A nanobody against a kinesin light chain from Emiliania huxleyi

A site that mixes hydrocarbon with charge poses a double problem: a binder must cover the nonpolar side chains without depriving their polar neighbours of partners. The kinesin light chain of Emiliania huxleyi presented such a site, a largely helical surface with acidic residues among its leucines, isoleucines and alanines. The binder was a 116-residue nanobody, and its variants were compared one by one with the baseline, the best design up to that point. All structures and binding outcomes here were predicted by a model, not measured.

Target sequence, possibly one domain of the protein: MQKHGHPDIATALNNLADTCYLQGALEEAERLQRELWSFQRERLGDGHPQTLKVMGILLPVTLTAQGRFAEAMGLCSEAGSQMDEHLGEMHPHTIAAAALREVLAAHALYSAPPPI

Starting nanobody: EVQLVESGGGLVQAGGSLRLSCAASGSIFSMSVMGWYRQAPGKQRVVVASIFSSGRIQYSNSVKGRFTISRDNAKNTVYLQMNSLKPEDTAVYYCWLWLSPYFEYWGQGTQVTVSS

The predicted pose of the binder on its target:
Amino acid sequence: MQKHGHPDIATALNNLADTCYLQGALEEAERLQRELWSFQRERLGDGHPQTLKVMGILLPVTLTAQGRFAEAMGLCSEAGSQMDEHLGEMHPHTIAAAALREVLAAHALYSAPPPI
Amino acid sequence: EVQLVESGGGLVQAGGSLRLSCAASGSIFSMSVMGWYRQAPGKQRVVVASIFSSGRIQYSNSVKGRFTISRDNAKNTVYLQMNSLKPEDTAVYYCWLWLSPYFEYWGQGTQVTVSS
Repeated sequence: MQKHGHPDIATALNNLADTCYLQGALEEAERLQRELWSFQRERLGDGHPQTLKVMGILLPVTLTAQGRFAEAMGLCSEAGSQMDEHLGEMHPHTIAAAALREVLAAHALYSAPPPI
Repeated sequence: EVQLVESGGGLVQAGGSLRLSCAASGSIFSMSVMGWYRQAPGKQRVVVASIFSSGRIQYSNSVKGRFTISRDNAKNTVYLQMNSLKPEDTAVYYCWLWLSPYFEYWGQGTQVTVSS
């Protein structure tokens, strides 16, 4: 019904951020992900699966690639708590956030590398 | 490149058992999450069980107490022991490996059919 409204904007921001991340333009990816997070929060609310995905998975992965481990852990942990509450422990986003927290706690290098 | 190869599916009578295996080839990540999803005809792919690098395990309610997931990091293999099988467990079972939202891998699937 609303094919050209807010879903198109969110999809465009997400696709561009993904492209920037994979090309190694991490600062631009972060900027776009923060814009997407703000857009989804206002449109869908703080506890919505799409909002929590940006906050707790996408943005923390970009921050991890930048070496900003403490900030990534903070966002991933806060969003993970909200995912447990709103989505449940078996939801794909909740599982992904938990996996990322394990990576961050170990200070591992298994986060997605930028494209060469 | 990570590749996932499932084995162990087949036809079994209700009440029977099957053991699924999934071997990961290529670069091996001890920090990954591995697991099993299933897709019954006409339904969405859903999580069955996951096992984190820490050894933490989660099961869907429908299989808890009947299925056991385990992991052998030396062999880069995840297993799913399926006991007390029911016709409702009939599905294609997919092995899953998650490193990040950008590096997620799936096997081609193995059919499990439980006859009454």

Numbering runs sequentially along each chain and follows no antibody scheme. At the outset, the binder's CDR3 loop lay against target residues including D18, Y21, L22, I57 and V61, while CDR2 met the target's M90 and the helix bearing A98, A99 and E102.

Swapping R to N at position 56, in CDR2, made computed binding go down. The binder's arginine had been close to the target's R101, so removing its charge might have relieved a repulsion. However, the model could not place the asparagine variant with confidence, which suggested that the long, basic side chain offered something that outweighed this cost.

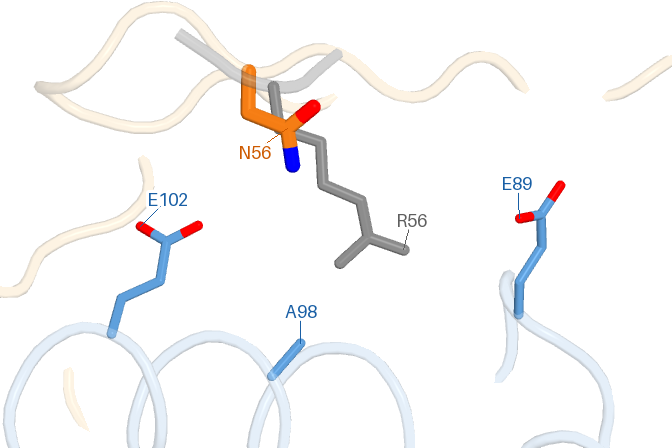
R to N at position 56, laid onto the earlier pose near target E89, A98 and E102, with the old side chain gray, the new one orange and target residues blue. In every panel, a dashed line is a polar contact in that particular model; only those that persist from model to model count as bonds in the text.

With S to H at position 54, also in CDR2, the design was predicted to bind worse. The serine had formed a hydrogen bond to the target's E102, whereas the variant had no reliable binding geometry. Histidine can also donate a hydrogen bond, but its ring may have been too bulky to do so from the same spot.

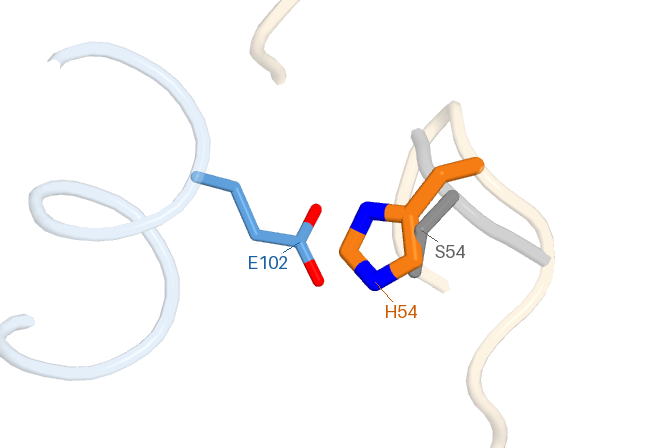
S to H at position 54, laid onto the earlier pose beside target E102.

The modelled interface improved with Y to L at position 59, and this variant became the baseline. Both side chains only grazed the target's M90 from CDR2. Elsewhere, the binder's R56 gained a salt bridge to the target's E102, and the binder's M31 lost contact with the target's A106. The benefit may therefore have come indirectly, through a shift that paired opposite charges.

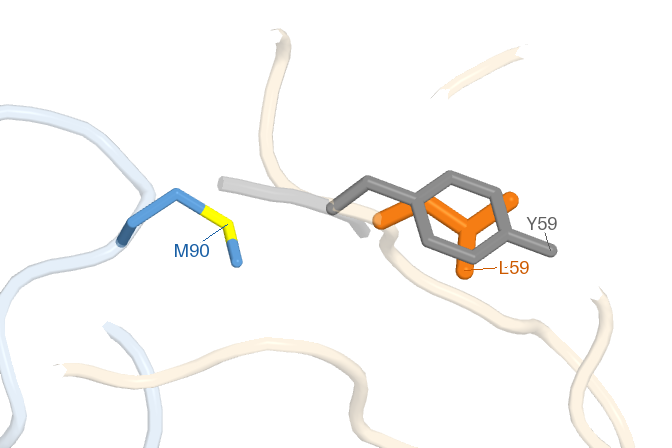
Y to L at position 59, with target M90.

After P to M at position 101, in CDR3, the nanobody was predicted to bind far more weakly. Proline had rested against the target's I57, L58 and V61, and with methionine the complex became uncertain. A nonpolar side chain was evidently no guarantee of a fit to this nonpolar patch.

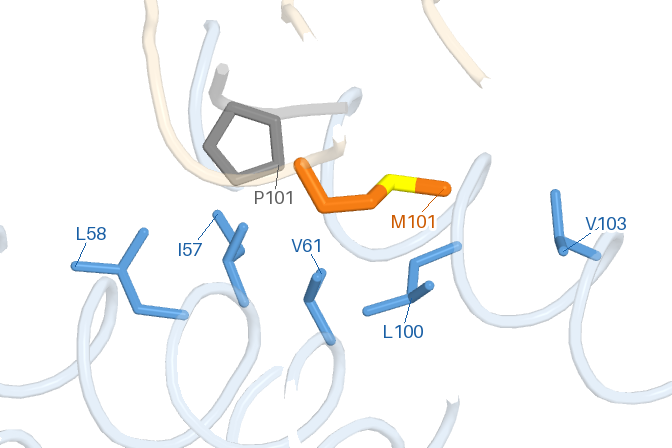
P to M at position 101, with target I57, L58, V61, L100 and V103.

F to L at position 29, in CDR1, sent computed binding sharply up and was carried forward. Neither residue made a lasting contact with the target, although the binder's W98 now reached the target's I57. The smaller side chain may have changed how the loops settled against one another, but the contacts gave little explanation for so large a gain.

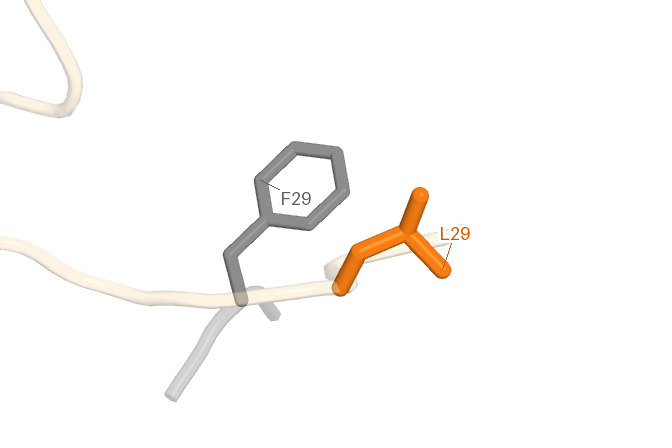
F to L at position 29, with no target residue near enough to show.

A variant with R to Y at position 56 was much less likely to bind, by the model. The arginine's salt bridge to the target's E102 gave way to a complex with no dependable arrangement. Tyrosine can hydrogen-bond to a carboxylate, but like asparagine it has no positive charge, a plausible reason for the loss.

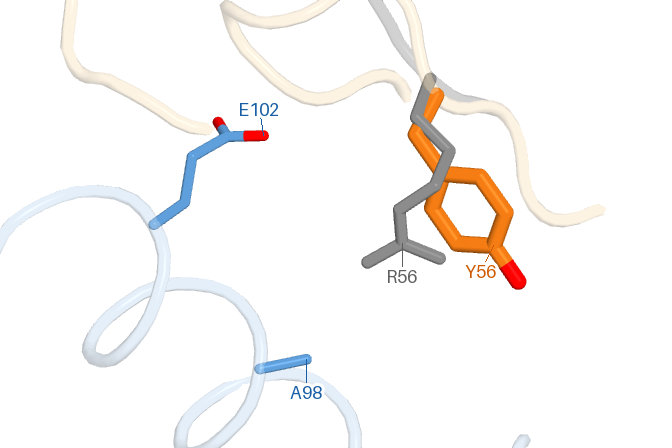
R to Y at position 56, with target A98 and E102.

The modelled interface deteriorated severely with S to W at position 100. This CDR3 serine had just brushed the target's I116, and the tryptophan variant could not be docked with confidence. A light contact need not mean that there is room to spare, and the large indole ring may have crowded the target or distorted the loop.

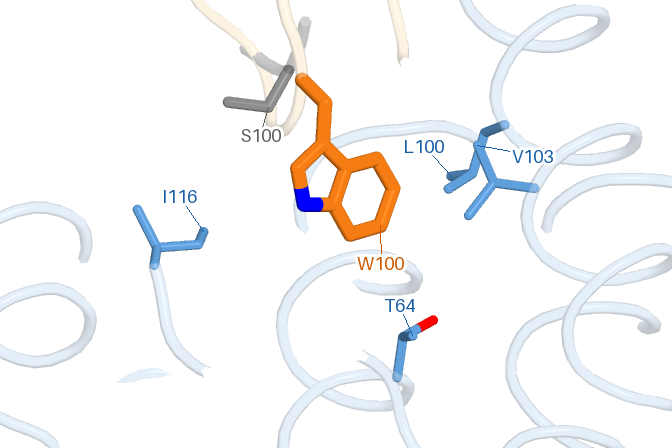
S to W at position 100, with target T64, L100, V103 and I116.

For F to M at position 52, in CDR2, the prediction was much weaker binding. Phenylalanine had lain across the target's I95, A98, A99 and E102, and methionine kept all of these but I95. The binder's V33 and V47 also lost I95, and its W98 lost the target's I57. The broad, rigid ring thus appeared to support the fit of surrounding residues as well as its own.

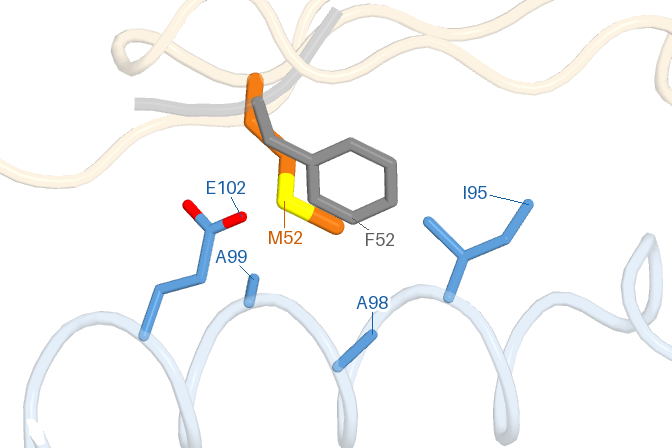
F to M at position 52, with target I95, A98, A99 and E102.

Computed binding fell steeply with Y to R at position 102. The CDR3 tyrosine had been packed against the target's D18, Y21 and L22, while the arginine variant found no convincing placement. Arginine could in principle pair with D18, but it was probably a poor cover for the aromatic and aliphatic side chains next to it.

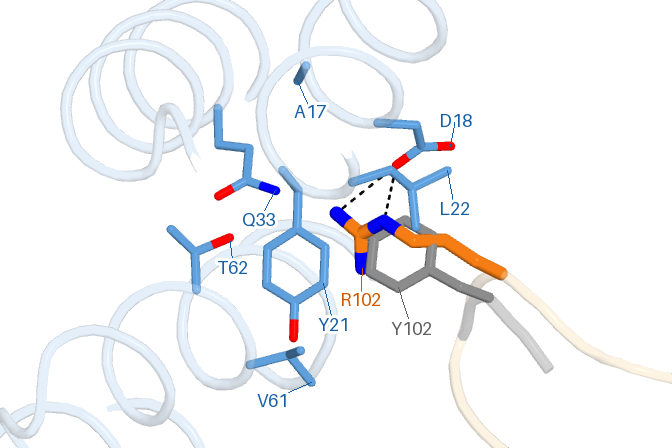
Y to R at position 102, with target residues including D18, Y21, L22 and V61.

S to G at position 32, in CDR1, gave a design predicted to bind more tightly, which became the baseline. Serine had made marginal contact with the target's V103, and glycine made no persistent contact at all. Glycine permits backbone angles that other residues disfavor and may have eased the loop, but the contacts did not account for the gain.

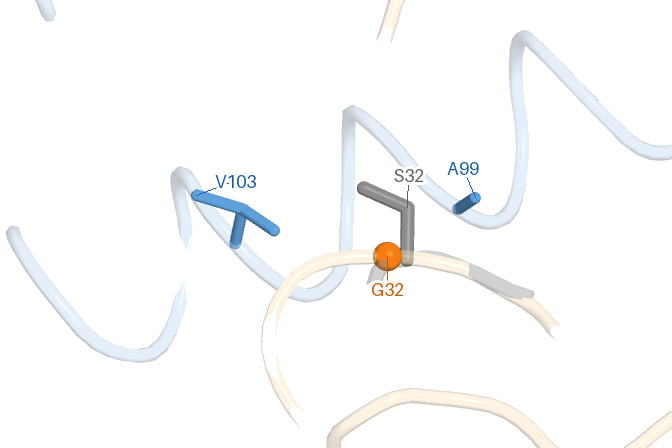
S to G at position 32, with target A99 and V103.

With Y to D at position 102, the design was predicted to bind far worse. In this baseline the tyrosine hydrogen-bonded to the target's D18 in addition to packing against D18, Y21 and L22. The model found no trustworthy complex for aspartate, which removed the ring and would have brought a negative charge toward the already acidic D18.

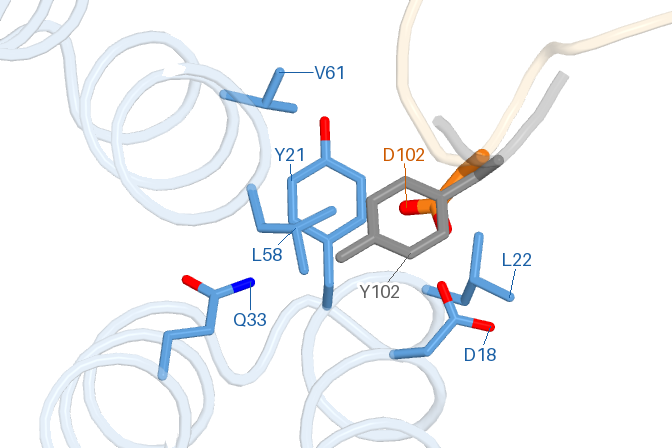
Y to D at position 102, with target residues including D18, Y21 and L22.

F to V at position 52 made the nanobody far less likely to bind, by the model. In place of the ring's contacts with the target's I95, A98, A99 and E102, there was no well-defined interface. Short, branched valine presumably could not span that stretch of helix. Together with the methionine result, this pointed to a need for shape as well as hydrophobicity.

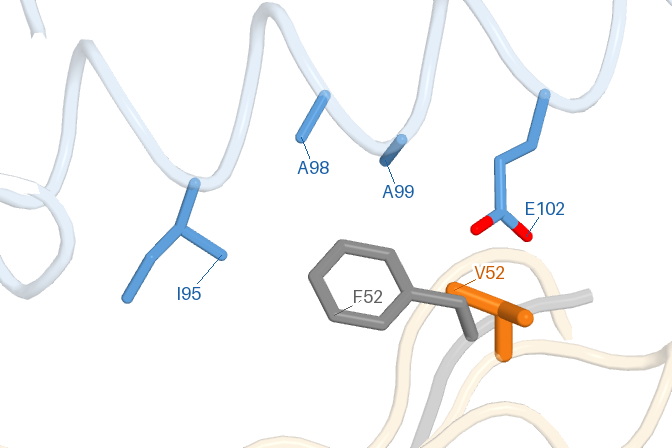
F to V at position 52, laid onto the earlier pose with target I95, A98, A99 and E102.

Swapping R to Q at position 56 brought a large drop in computed binding. The salt bridge to the target's E102 dwindled to a glancing contact. The binder's S53 gained hydrogen bonding to E102, including through the backbone, but this did not make up the difference. Asparagine, tyrosine and glutamine had all fallen short here, which supported the inference that positive charge mattered.

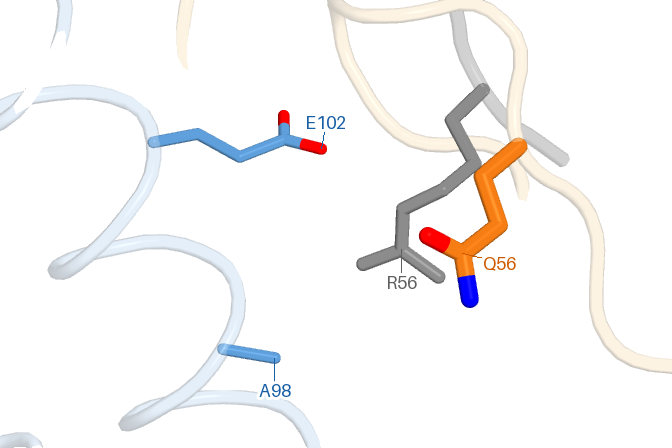
R to Q at position 56, with target A98 and E102.

The swap of M to T at position 34, in CDR1, improved the modelled interface and was kept in the baseline. Neither side chain consistently touched the target. This position usually points into the core of a nanobody, so an effect on loop support was conceivable, but the contacts left the result unexplained.

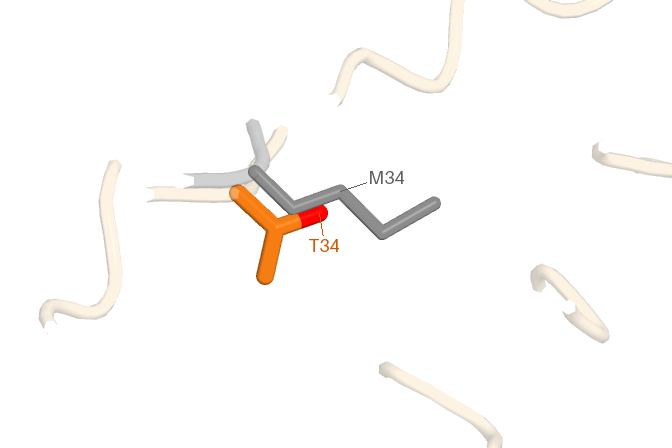
M to T at position 34, with no target residue near enough to show.

P to Q at position 101 left computed binding about the same, and proline stayed. Glutamine gave up the target's I57, still packed against L58 and V61, and added a hydrogen bond to the backbone of L58. The binder's S100 also gained contact with the target's V61, and its Y102 formed a hydrogen bond to the target's Q33. Proline was therefore not indispensable. These new interactions may have offered compensation that methionine, of similar length but without an amide, could not.

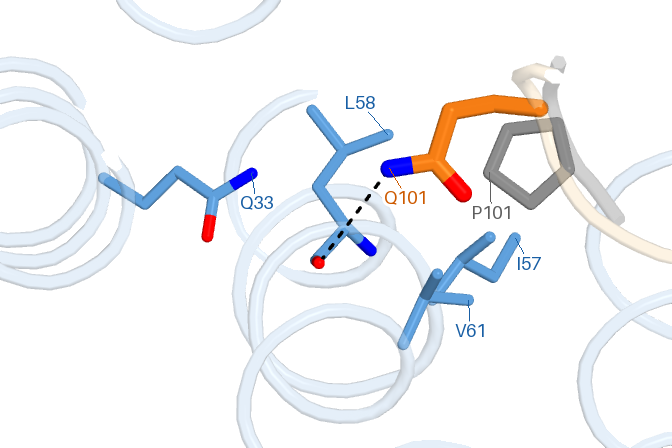
P to Q at position 101, with target Q33, I57, L58 and V61.

The variant with W to S at position 98, in CDR3, was predicted to bind more weakly. Tryptophan had bridged the target's I57, A96 and A99, whereas serine kept no regular contact. Alanines leave shallow hollows on a helix, and the loss probably reflected the absence of a large, flat side chain to cover them.

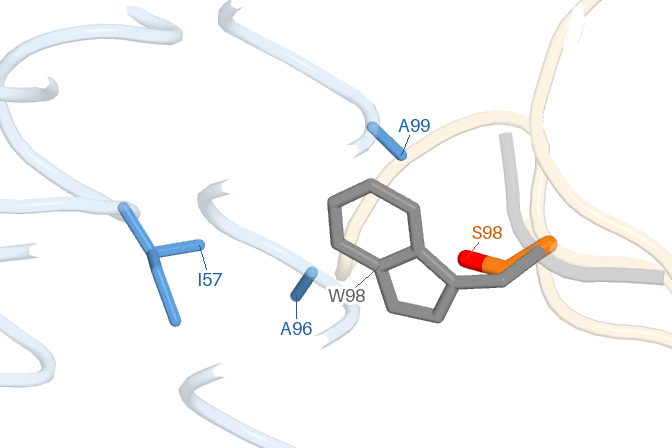
W to S at position 98, with target I57, A96 and A99.

With Q to Y at position 58, in CDR2, the modelled interface deteriorated greatly. Glutamine had hydrogen-bonded to the target's E89 while lying against M90, but the tyrosine variant's position on the target was unresolved. A slim, flexible amide may have served these adjacent loop residues in a way that a rigid ring could not.

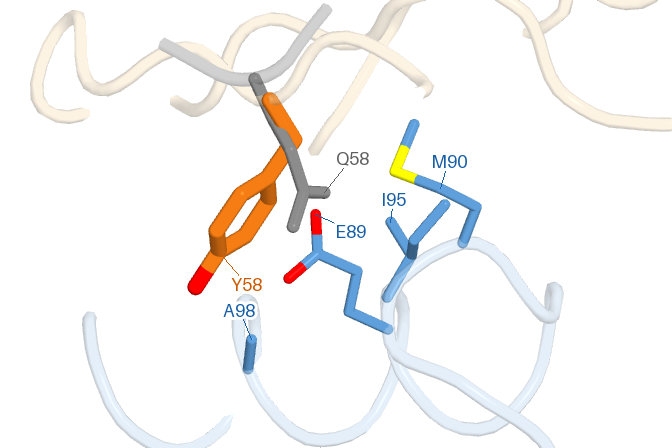
Q to Y at position 58, with target E89, M90, I95 and A98.

F to L at position 103, in CDR3, made little difference to predicted binding, and the baseline was unchanged. Phenylalanine had packed against the target's I116, which leucine only skimmed. Close packing on this terminal residue seemed to contribute little.

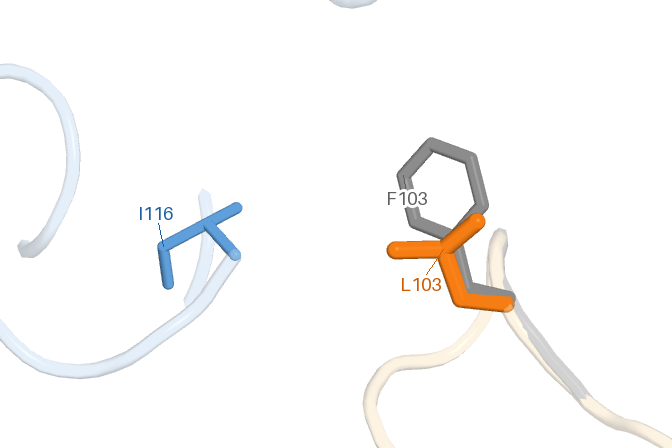
F to L at position 103, with target I116.

Y to L at position 102 was predicted to bind worse. Leucine preserved the packing against the target's D18, Y21 and L22 but lost the hydrogen bond to D18. The setback was milder than with arginine or aspartate, suggesting that nonpolar bulk did part of the job and that tyrosine's ring and hydroxyl completed it.

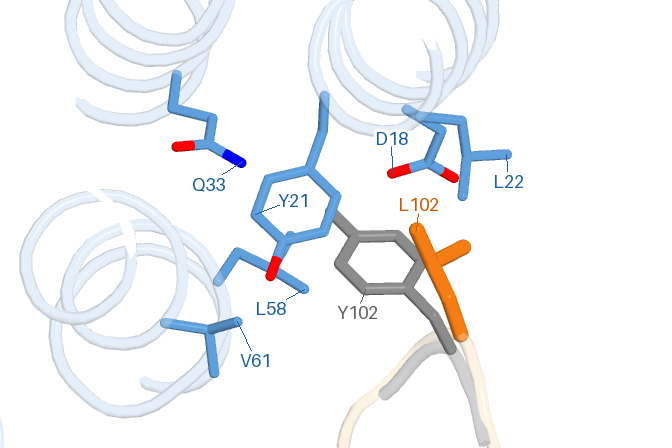
Y to L at position 102, with target residues including D18, Y21 and L22.

The best design overall combined F to L at position 29, S to G at position 32, M to T at position 34 and Y to L at position 59. It was predicted to bind far better than the starting nanobody, with a confidently modelled interface.

Final nanobody: EVQLVESGGGLVQAGGSLRLSCAASGSILSMGVTGWYRQAPGKQRVVVASIFSSGRIQLSNSVKGRFTISRDNAKNTVYLQMNSLKPEDTAVYYCWLWLSPYFEYWGQGTQVTVSS

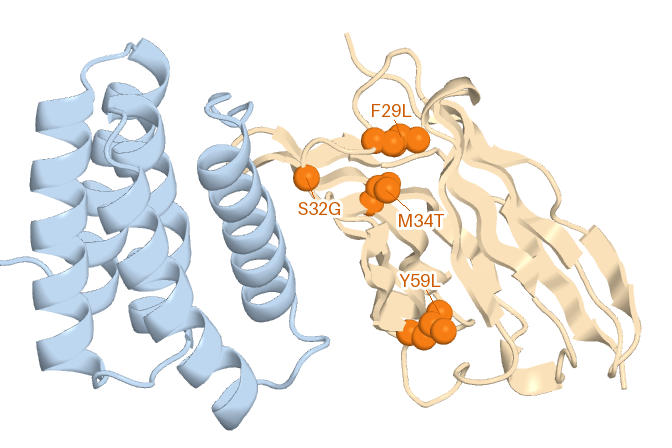
The whole final complex, with the target pale blue, the binder pale orange and side chains that differ from the start shown as orange spheres.

For this target, the predictions favored aromatic cover over the nonpolar surface: binder F52 across the target's I95, A98 and A99, binder W98 over I57, A96 and A99, and binder Y102 against Y21 and L22, with a hydrogen bond to D18. Binder V33, V47 and W96 also packed on the target's I95, though they were never varied. The target's acids were best served by the small hydroxyl of binder S54 and the positive charge of R56 at E102, and by the amide of Q58 at E89. Binder position 101 accepted proline or glutamine, and position 103 phenylalanine or leucine.

The predictions disfavored replacing the aromatic residues at binder positions 52, 98 and 102, especially with a charge at 102. They also went against neutral residues at 56, methionine at 101, and bulky rings at 54, 58 and 100. Every computed gain came from keeping the main contact residues and placing a smaller side chain at a position that touched the target lightly or not at all.